# Reading a modelled binder interface on a flavin reductase family protein

The target is a flavin reductase family protein from Vampirovibrio, possibly one domain of it.

Target sequence: MSEQLMNKEAIGQAIGRIPSGVFIITAQRGEQKIGMMGSWVAQAGFEPPVISVAIHPEREIYKVIEETGRFSVNVLSNENMNLMKAFSRYSPDQFNDVAHEISENGLVLTEAVAVMHCRFVGKCTLSEHHLFLGEVIDGAYLNHEQAPMVHLRKSGFNY

Starting binder, a 64-residue minibinder and the first reference: QDEFDELLSKSGDEAYAQLFRLVLKAIKDGEPDEIPKSALDRLEEVMTDEQLNEIVDAFLDNVQ

Here is the predicted structure of the unmutated complex.
Amino acid sequence: MSEQLMNKEAIGQAIGRIPSGVFIITAQRGEQKIGMMGSWVAQAGFEPPVISVAIHPEREIYKVIEETGRFSVNVLSNENMNLMKAFSRYSPDQFNDVAHEISENGLVLTEAVAVMHCRFVGKCTLSEHHLFLGEVIDGAYLNHEQAPMVHLRKSGFNY
Amino acid sequence: QDEFDELLSKSGDEAYAQLFRLVLKAIKDGEPDEIPKSALDRLEEVMTDEQLNEIVDAFLDNVQ
């Protein structure tokens, strides 16, 4: 086995130990509401409060966030598999059977554990997923009885 | 559909295992709309952390 292949396997195993949550990223452009399931969300600062979200440029939501300067992040629990179902694939009908509200600062998935509303403030494009930075301008802890989902991968080179 | 309805009418570990596999297959085949909400509700009642991870993996793999 080549040293290069063994090194990549080891890197993947290590990255795969990073636990993540499960989230629905939402955005809105005029009448268009869009959501995308994702897991690569992390806090990036206190002052101002900043989070990062990794988004592949081929996702429909990518352009919407760039054009509007806004997105929201909804934290999921193990009771929210219906949200994973609705947002695992883009469709103009994604929100038809999804409980949600439109607030002053963004979309809220009311069944989620919590929501963070973000102003897009920049991105890093070093890798194939681009890292979007958002200043958190508002948020809510919606369903206090639900514990956030934790996701672990076997390798950092797969979802 | 008929497979989901049949499995949902049953109880026990085998019925649950078959339901889990059917849900997972629908996600991996890119057909999540075929999964009734009642199937998801049933899995949420008893799903292990490992099974949840498999469901999440499958959904994330299919994100468009």
């Amino acid at each position: 086995m080549s040293e290069q292949l063994m090194n990549k396997e080891a890197i993947g195993q290590a990255i795969g130990r990073i636990p993540s949550g499960v989230f629905i990223i939402t955005a809105q452009r005029g009448e268009q509401k869009i959501g995308m399931m994702g897991s690569w969300v992390a806090q990036a600062g206190f002052e101002p409060p900043v989070i990062s979200v990794a988004i592949h440029p081929e996702r429909e939501i990518y352009k919407v966030i760039e054009e509007t300067g806004r997105f929201s992040v909804n934290v999921l629990s193990n009771e929210n598999m219906n949200l994973m179902k609705a947002f695992s694939r883009y469709s103009p009908d994604q929100f038809n059977d999804v409980a949600h509200e439109i607030s002053e600062n963004g979309l809220v998935l009311t069944e989620a554990v919590a929501v963070m509303h973000c102003r897009f403030v920049g991105k890093c494009t070093l890798s194939e997923h681009h890292l979007f930075l958002g200043e958190v301008i508002d948020g809510a802890y919606l369903n206090h009885e639900q514990a956030p989902m934790v996701h672990l991968r076997k390798s950092g080179f797969n979802y | 559909q008929d497979e989901f309805d049949e499995l949902l009418s049953k109880s026990g570990d085998e019925a649950y295992a078959q339901l889990f596999r059917l849900v997972l297959k629908a996600i991996k085949d890119g057909e999540p709309d075929e999964i009734p909400k009642s199937a998801l509700d049933r899995l949420e009642e008893v799903m292990t952390d490992e099974q949840l991870n498999e469901i999440v993996d499958a959904f994330l793999d299919n994100v468009q």

Every structure and outcome here is computed: each verdict comes from a model's scoring of a predicted interface, not from a laboratory assay.

## Helix 3 at M81, helix 4 at H151

The first candidate carried L40M/E44I/N53Y/N62H. Its predicted affinity was lower, so the reference stood. On binder helix 3, L40 had covered target M81, N82 and K85, whereas M40 kept only M81. E44 had touched E79 and M81 and hydrogen-bonded to the backbone of M81; I44 kept just the M81 contact. On helix 4, N53 had hydrogen bonds to H151 and to the backbone of L152, which Y53 replaced with packing against both residues. H62 stayed marginal, as N62 had been. The lost polar contacts may have mattered, since neither I44 nor Y53 replaced them, but the four edits cannot be separated.

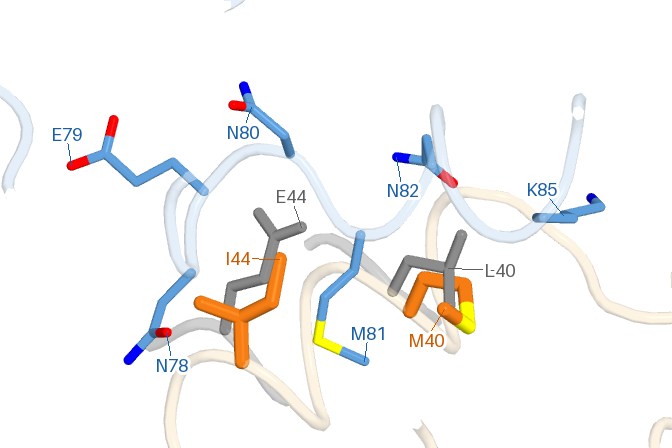
Binder edits L40M and E44I near target M81, N82 and K85, with the old side chains gray, the new ones orange and the target's residues blue. Here and below, any dashes link polar atoms that lie close in one sampled model; the text follows the consensus of the predictions, so the two can differ.

The next candidate combined P32L/N53Q/N62Q. Computed binding went up, and all three edits passed into the reference. In the loop before helix 3, P32 had made only slight contact with the target; L32 lay against R89. Q53 kept both of N53's hydrogen bonds, added one to the backbone of V150 and also packed against H151. Q62 remained marginal near S88, and Q64 lost its backbone pairing with S88. Glutamine is longer than asparagine but carries the same amide, which probably helped position 53 reach one more partner.

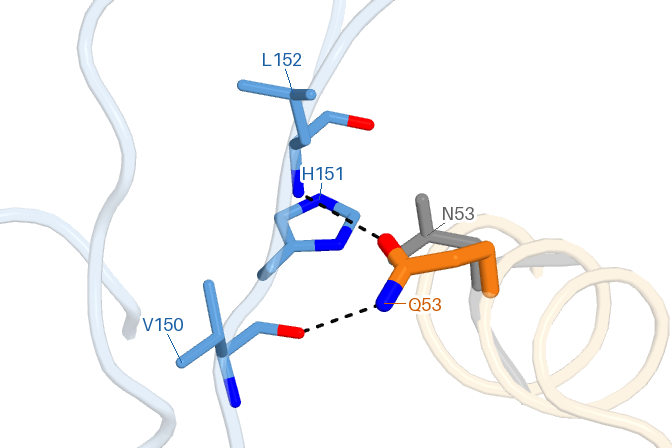
Binder edit N53Q beside target V150, H151 and L152.

## Helix 4 over M37 and M84, helix 3 at K85

F59D/Q64D came next. The modelled interface deteriorated severely, to the point that the binder could no longer be placed with confidence, and the reference was kept. F59, near the end of helix 4, had covered target M37, M84, K85 and S88. Q64, the binder's final residue, had been only loosely in contact around R59, E60 and S88 to Y90. A charged aspartate is poorly suited to the greasy surface of M37 and M84, a likely part of the trouble, though Q64D could have contributed.

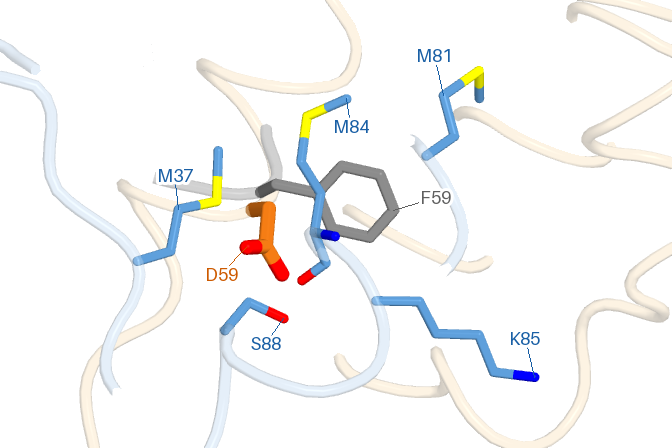
Binder edit F59D, laid onto the earlier pose, near target M37, M84, K85 and S88.

The following candidate brought K37D/D41K/L52R/D61A. Predicted affinity was higher, and the reference took on all four. On helix 3, K37 had sat loosely near N82; D37 formed a salt bridge with target K85. K41 gained a hydrogen bond to the backbone of E79, where D41 had no steady contact. At the start of helix 4, R52 kept L52's contact with N78 but gave up M149, which V56 now touched. A61 stayed marginal near Y159. Swapping a positive charge for a negative one near K85 plausibly helped, but the gain belongs to the set.

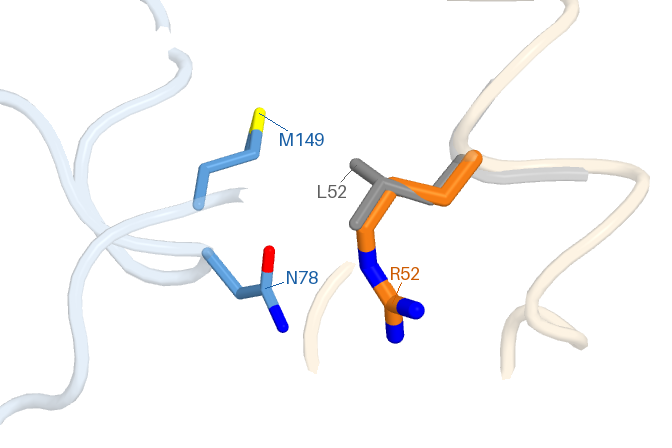
Binder edit L52R near target N78 and M149.

## Helix 4 between M81 and Y159

I55L/D57S was tried on this updated reference. Computed binding rose again, and both edits were adopted. I55 had only grazed target M81, while L55 packed against it. D57 had hydrogen-bonded to H151; S57 instead bonded to the backbone of Y159. At the chain end, Q64 regained its backbone pairing with S88, settled against R89 and hydrogen-bonded to the backbone of Y90. V56 let go of M149. The firmer contact at M81 may account for some of the gain, as leucine suits a methionine surface.

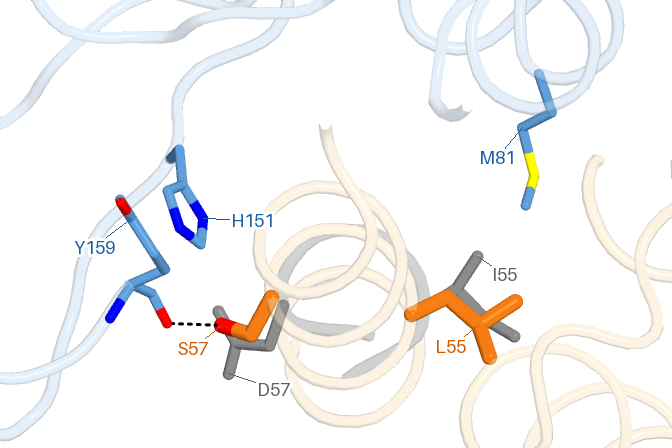
Binder edits I55L and D57S near target M81, H151 and Y159.

Then came D33E/P36Q/L40P/L55E. The modelled interface collapsed, with no trustworthy placement for the binder, so the reference was unchanged. L40 had rested on M81 and K85, and L55 on M81; D33 and P36 had contributed little. Proline tends to break helices, and position 40 lies within helix 3, so L40P is a natural suspect. L55E, which set a charge against M81, is another.

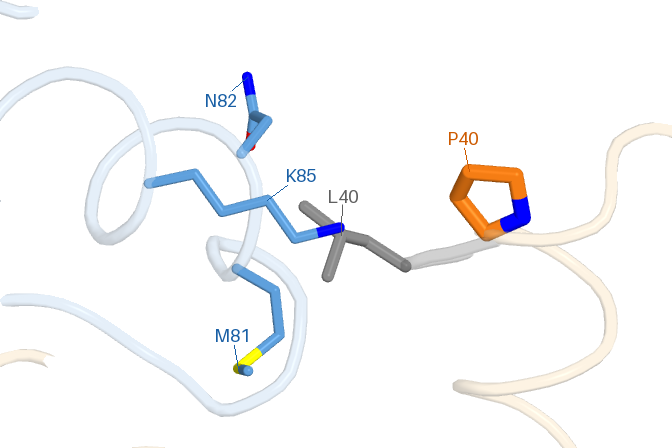
Binder edit L40P near target M81, N82 and K85.

L40M/L60M tested methionine at two leucine positions. Predicted affinity was lower, and the reference held. M40 kept M81 but exchanged K85 for N82. M60, on helix 4, kept L60's contacts with M37, G38 and Y159 and lost S39, while F59 gained S88. These shifts are small, and they do not clearly explain the drop.

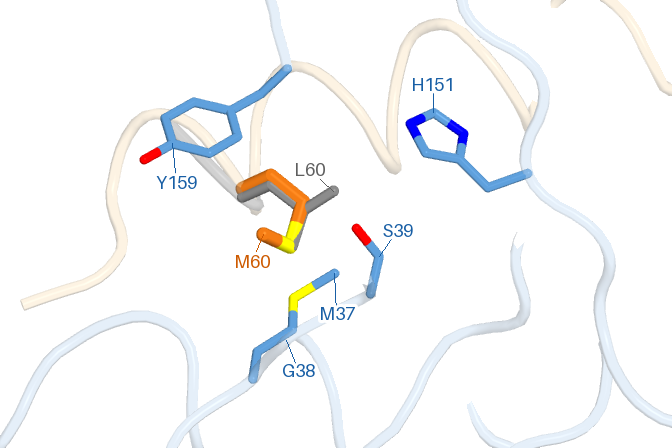
Binder edit L60M near target M37, G38, S39 and Y159.

## F59 and L60 on helix 4

E44V/F59L/L60Q changed helix 3 and helix 4 together. Computed binding went down, and none of the three was kept. V44 still touched E79 and M81 but lacked E44's hydrogen bond to the M81 backbone. L59 held on to M37 and its own backbone's bond to S88, but lost M84 and K85. Q60 kept M37, G38 and Y159 and gained a hydrogen bond to S39. Leucine is smaller than phenylalanine, which may be why L59 covered less of the target.

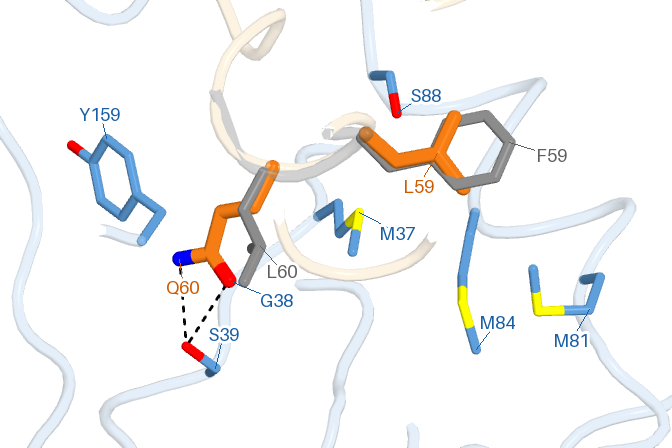
Binder edits F59L and L60Q near target M37, G38, S39, M84 and Y159.

P36Y/F59M followed. The modelled interface was worse, and the reference stayed in place. Y36 was as marginal near K85 as P36 had been. M59 kept F59's packing on M37, M84 and K85, but the backbone hydrogen bond to S88 disappeared. Elsewhere, M47 lost M81 and V56 swapped M84 for M149, while L32 gained K85. Phenylalanine's flat ring may suit this surface better than a flexible methionine, though the contacts alone do not prove it.

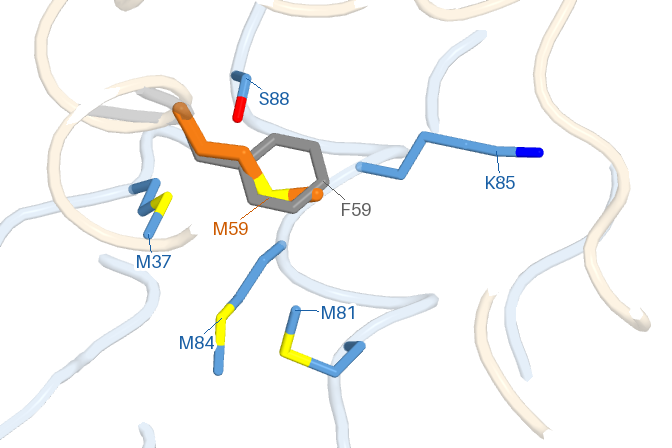
Binder edit F59M near target M37, M84, K85 and S88.

## The chain end beside E60, S88 and R89

I35E/Q64D returned to the binder's last residue. Predicted affinity fell sharply, so the reference did not change. E35 preserved the backbone hydrogen bond to K85. D64 kept its contact with R89 and its bond to the Y90 backbone, but lost the backbone pairing with E60 and S88. Aspartate and target E60 are both negative, so repulsion may have added to the cost. The surviving contacts do not account for so large a fall.

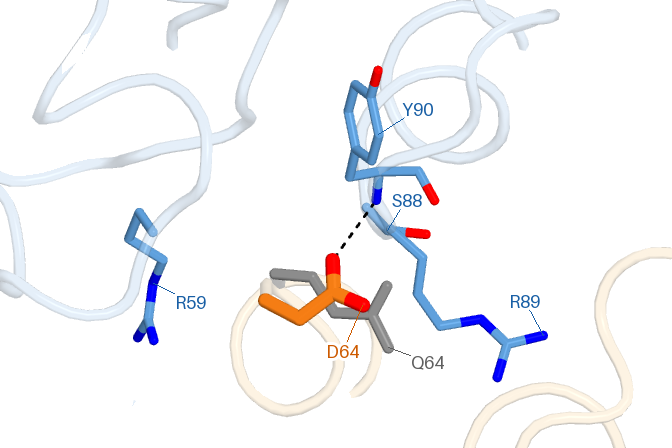
Binder edit Q64D near target R59, S88, R89 and Y90.

P36A/L40F/M47A/Q64M was next. Computed binding dropped heavily, and the reference remained. F40 covered M81, N82 and K85, one more residue than L40. A47, however, lost M47's contact with M81, and A36 lost P36's slight one with K85. M64 moved to G38, W40 and Y159, with backbone hydrogen bonds to H129 and Y159 in place of those at E60 and S88. Alanine is probably too short to replace methionine over M81, but the relocated chain end is an equally open explanation.

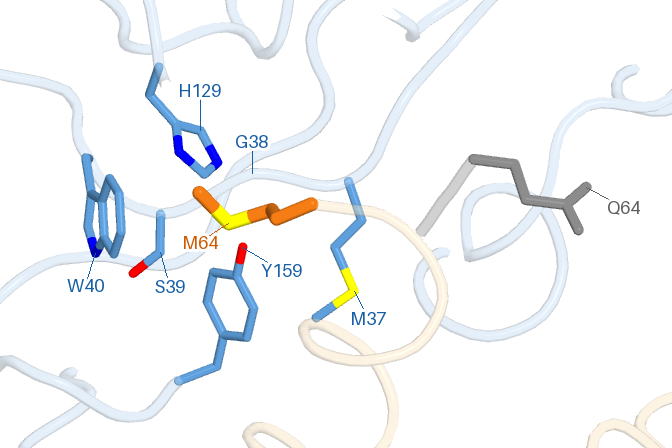
Binder edit Q64M, with the old binder laid onto the new pose, near target G38, W40, H129 and Y159.

L32D/L60W/V63Y put two large aromatic residues near the chain end. The modelled interface deteriorated greatly, and all three edits were dropped. D32 exchanged L32's packing on R89 for a hydrogen bond to S88. W60 kept every contact of L60 and added H151. Y63 touched more residues than V63 and hydrogen-bonded to the backbone of M37, but lost the backbone pairing with S88. Meanwhile M47 and L55 came away from M81. The added bulk may have disturbed neighboring contacts, so more contacts at an edited position did not mean a better interface.

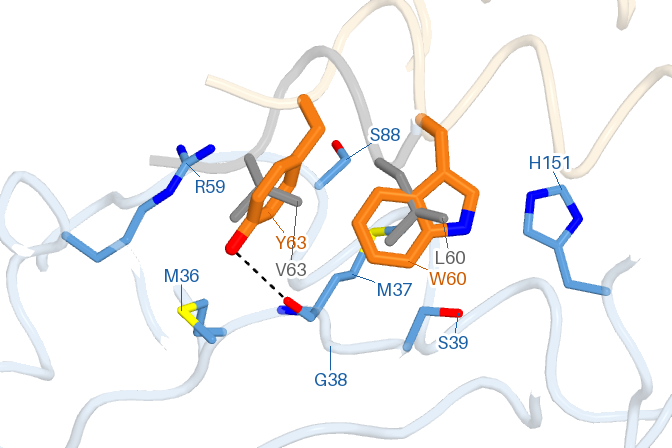
Binder edits L60W and V63Y near target M36, M37, S39, S88 and H151.

L40Y/R52G/Q53W/Q64Y spread changes across both helices. Predicted affinity was far lower, and the reference was retained. Y40 matched L40's contacts with M81 and K85. G52 had no side chain with which to reach N78. W53 kept the bond to the V150 backbone and packed on H151 and L152, but lost the hydrogen bonds to those two. Y64 kept only loose contact near M36, R59 and S88, and D37's salt bridge with K85 vanished. With so many polar contacts gone, a weaker interface is unsurprising, but no single edit can be blamed.

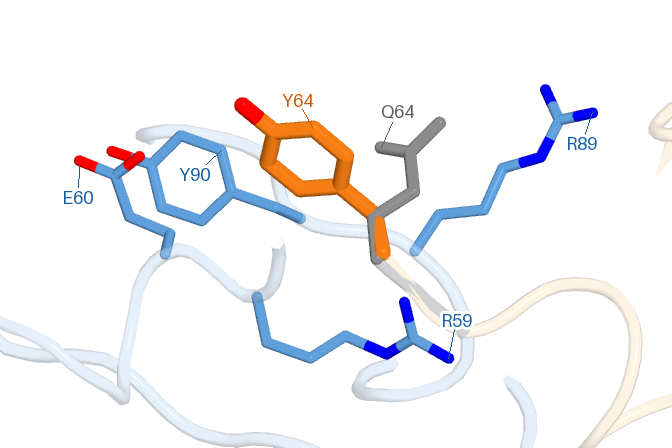
Binder edit Q64Y near target R59, E60, R89 and Y90.

Q62F/Q64L placed two hydrophobic residues at the end of the chain. Computed binding was lower, and the reference persisted. F62 gained packing on S88 and R89, but L64 had no steady contact, and V63 lost M36 and M37. Leucine's side chain cannot form the hydrogen bond that Q64 made to the Y90 backbone, which may be part of the loss.

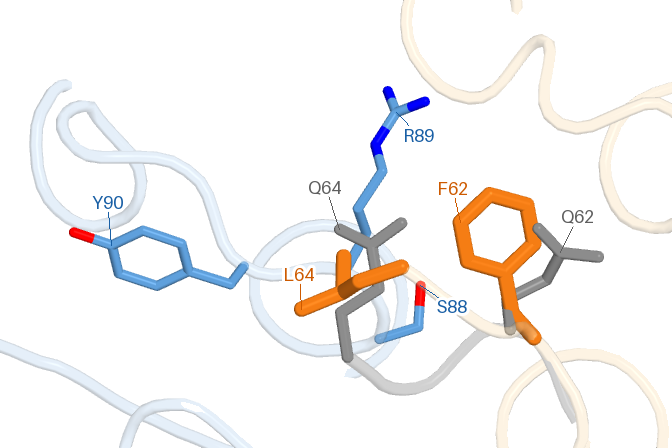
Binder edits Q62F and Q64L, with the old binder laid onto the new pose, near target S88, R89 and Y90.

D33N/Q62N was a milder polar change. Predicted affinity was essentially unchanged, and the reference stayed as it was. N33 still had no steady contact. N62 gained a hydrogen bond to R89, while Q64 lost its pairing with S88 and its bond to the Y90 backbone. The gain and the losses may have roughly balanced.

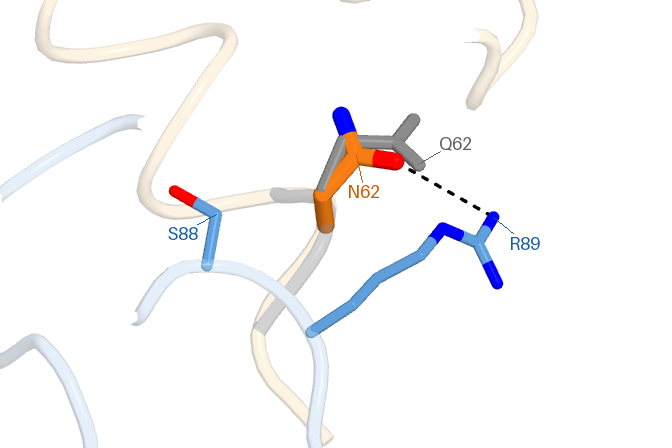
Binder edit Q62N near target S88 and R89.

## V56 and its neighbors across the interface

R52N/V56W altered the first half of helix 4. The modelled interface became much worse, and neither edit was carried forward. N52 replaced R52's packing on N78 with a hydrogen bond. W56 kept M84, lost H151 and spread over V22, L76, S77 and M149. Tryptophan is much larger than valine and may have forced a costly adjustment, despite its added contacts.

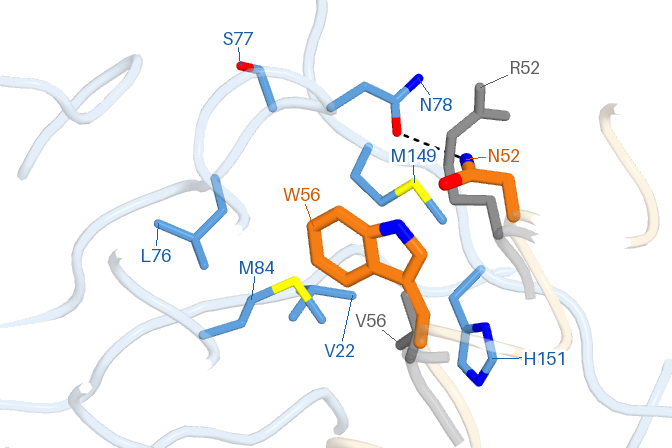
Binder edits R52N and V56W near target V22, L76, N78, M84, M149 and H151.

L40W/F59I/V63Y altered three hydrophobic positions. Computed binding fell steeply, leaving the reference intact. W40 kept M81 and K85. I59 retained M37 and touched S88, but lost M84 and K85. Y63 gave up M36, M37 and R59 for S88 and R89, along with the backbone pairing to S88. The backbone bond from I35 to K85 and E44's bond to the M81 backbone were also lost. Isoleucine is smaller than phenylalanine and lacks its ring, which may explain the reduced cover at position 59.

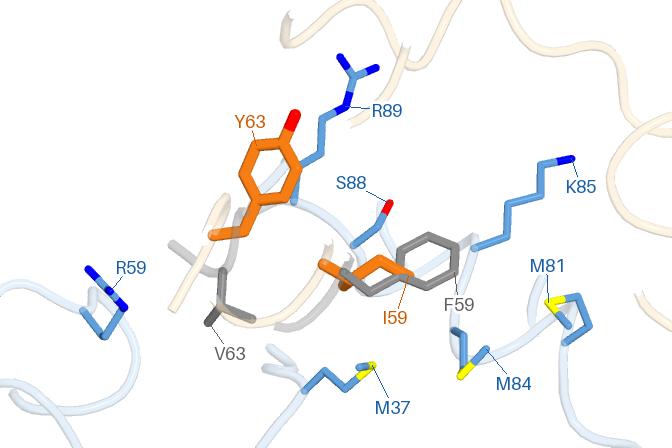
Binder edits F59I and V63Y near target M37, M84, K85, S88 and R89.

The best design overall is therefore the reference left by I55L/D57S, which also carries P32L/N53Q/N62Q and K37D/D41K/L52R/D61A. Its predicted affinity is far higher than that of the starting binder.

Final binder sequence: QDEFDELLSKSGDEAYAQLFRLVLKAIKDGELDEIPDSALKRLEEVMTDEQRQELVSAFLAQVQ

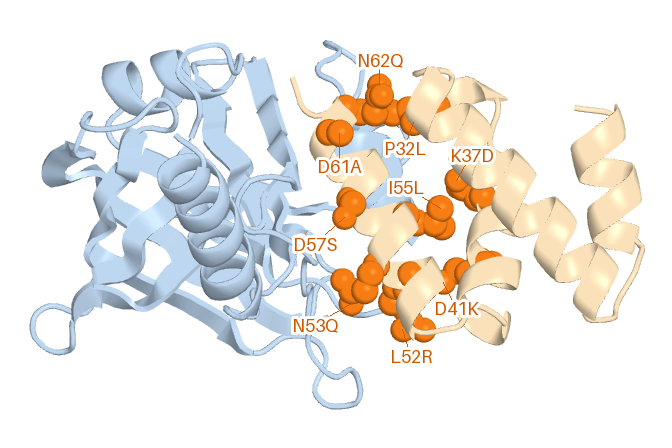
The whole final complex, with the target pale blue, the binder pale orange and the side chains that differ from the start shown as orange spheres.

## What this target wants from a binder

Every candidate combined edits, so these lessons are what the predictions favor, not proven effects of single residues.

Around target M81, they favor hydrophobic side chains at binder positions 40, 47 and 55, with leucine at 40 and 55 and methionine at 47. No replacement for L40 appeared in an improved candidate, even when its contacts survived. E44 is worth keeping for its bond to the M81 backbone, and an acid at 37 suits K85.

Over M37 and M84, they favor phenylalanine at 59 and leucine at 60. Aspartate, leucine, methionine and isoleucine at 59 all appeared in weaker candidates, as did methionine, glutamine and tryptophan at 60. Valine at 56 and 63 looks safer than large aromatics.

Near H151 and L152, position 53 favors a side chain that can hydrogen-bond, with glutamine ahead of asparagine in the set that tested it. Arginine at 52 and serine at 57 also arrived in improved sets. At the chain end, glutamine at 64 outlasted every substitute, although its backbone pairing with S88 was sometimes lost without a predicted penalty.

Avoid charge against the methionines, proline inside helix 3, and bulk added only to gain contacts.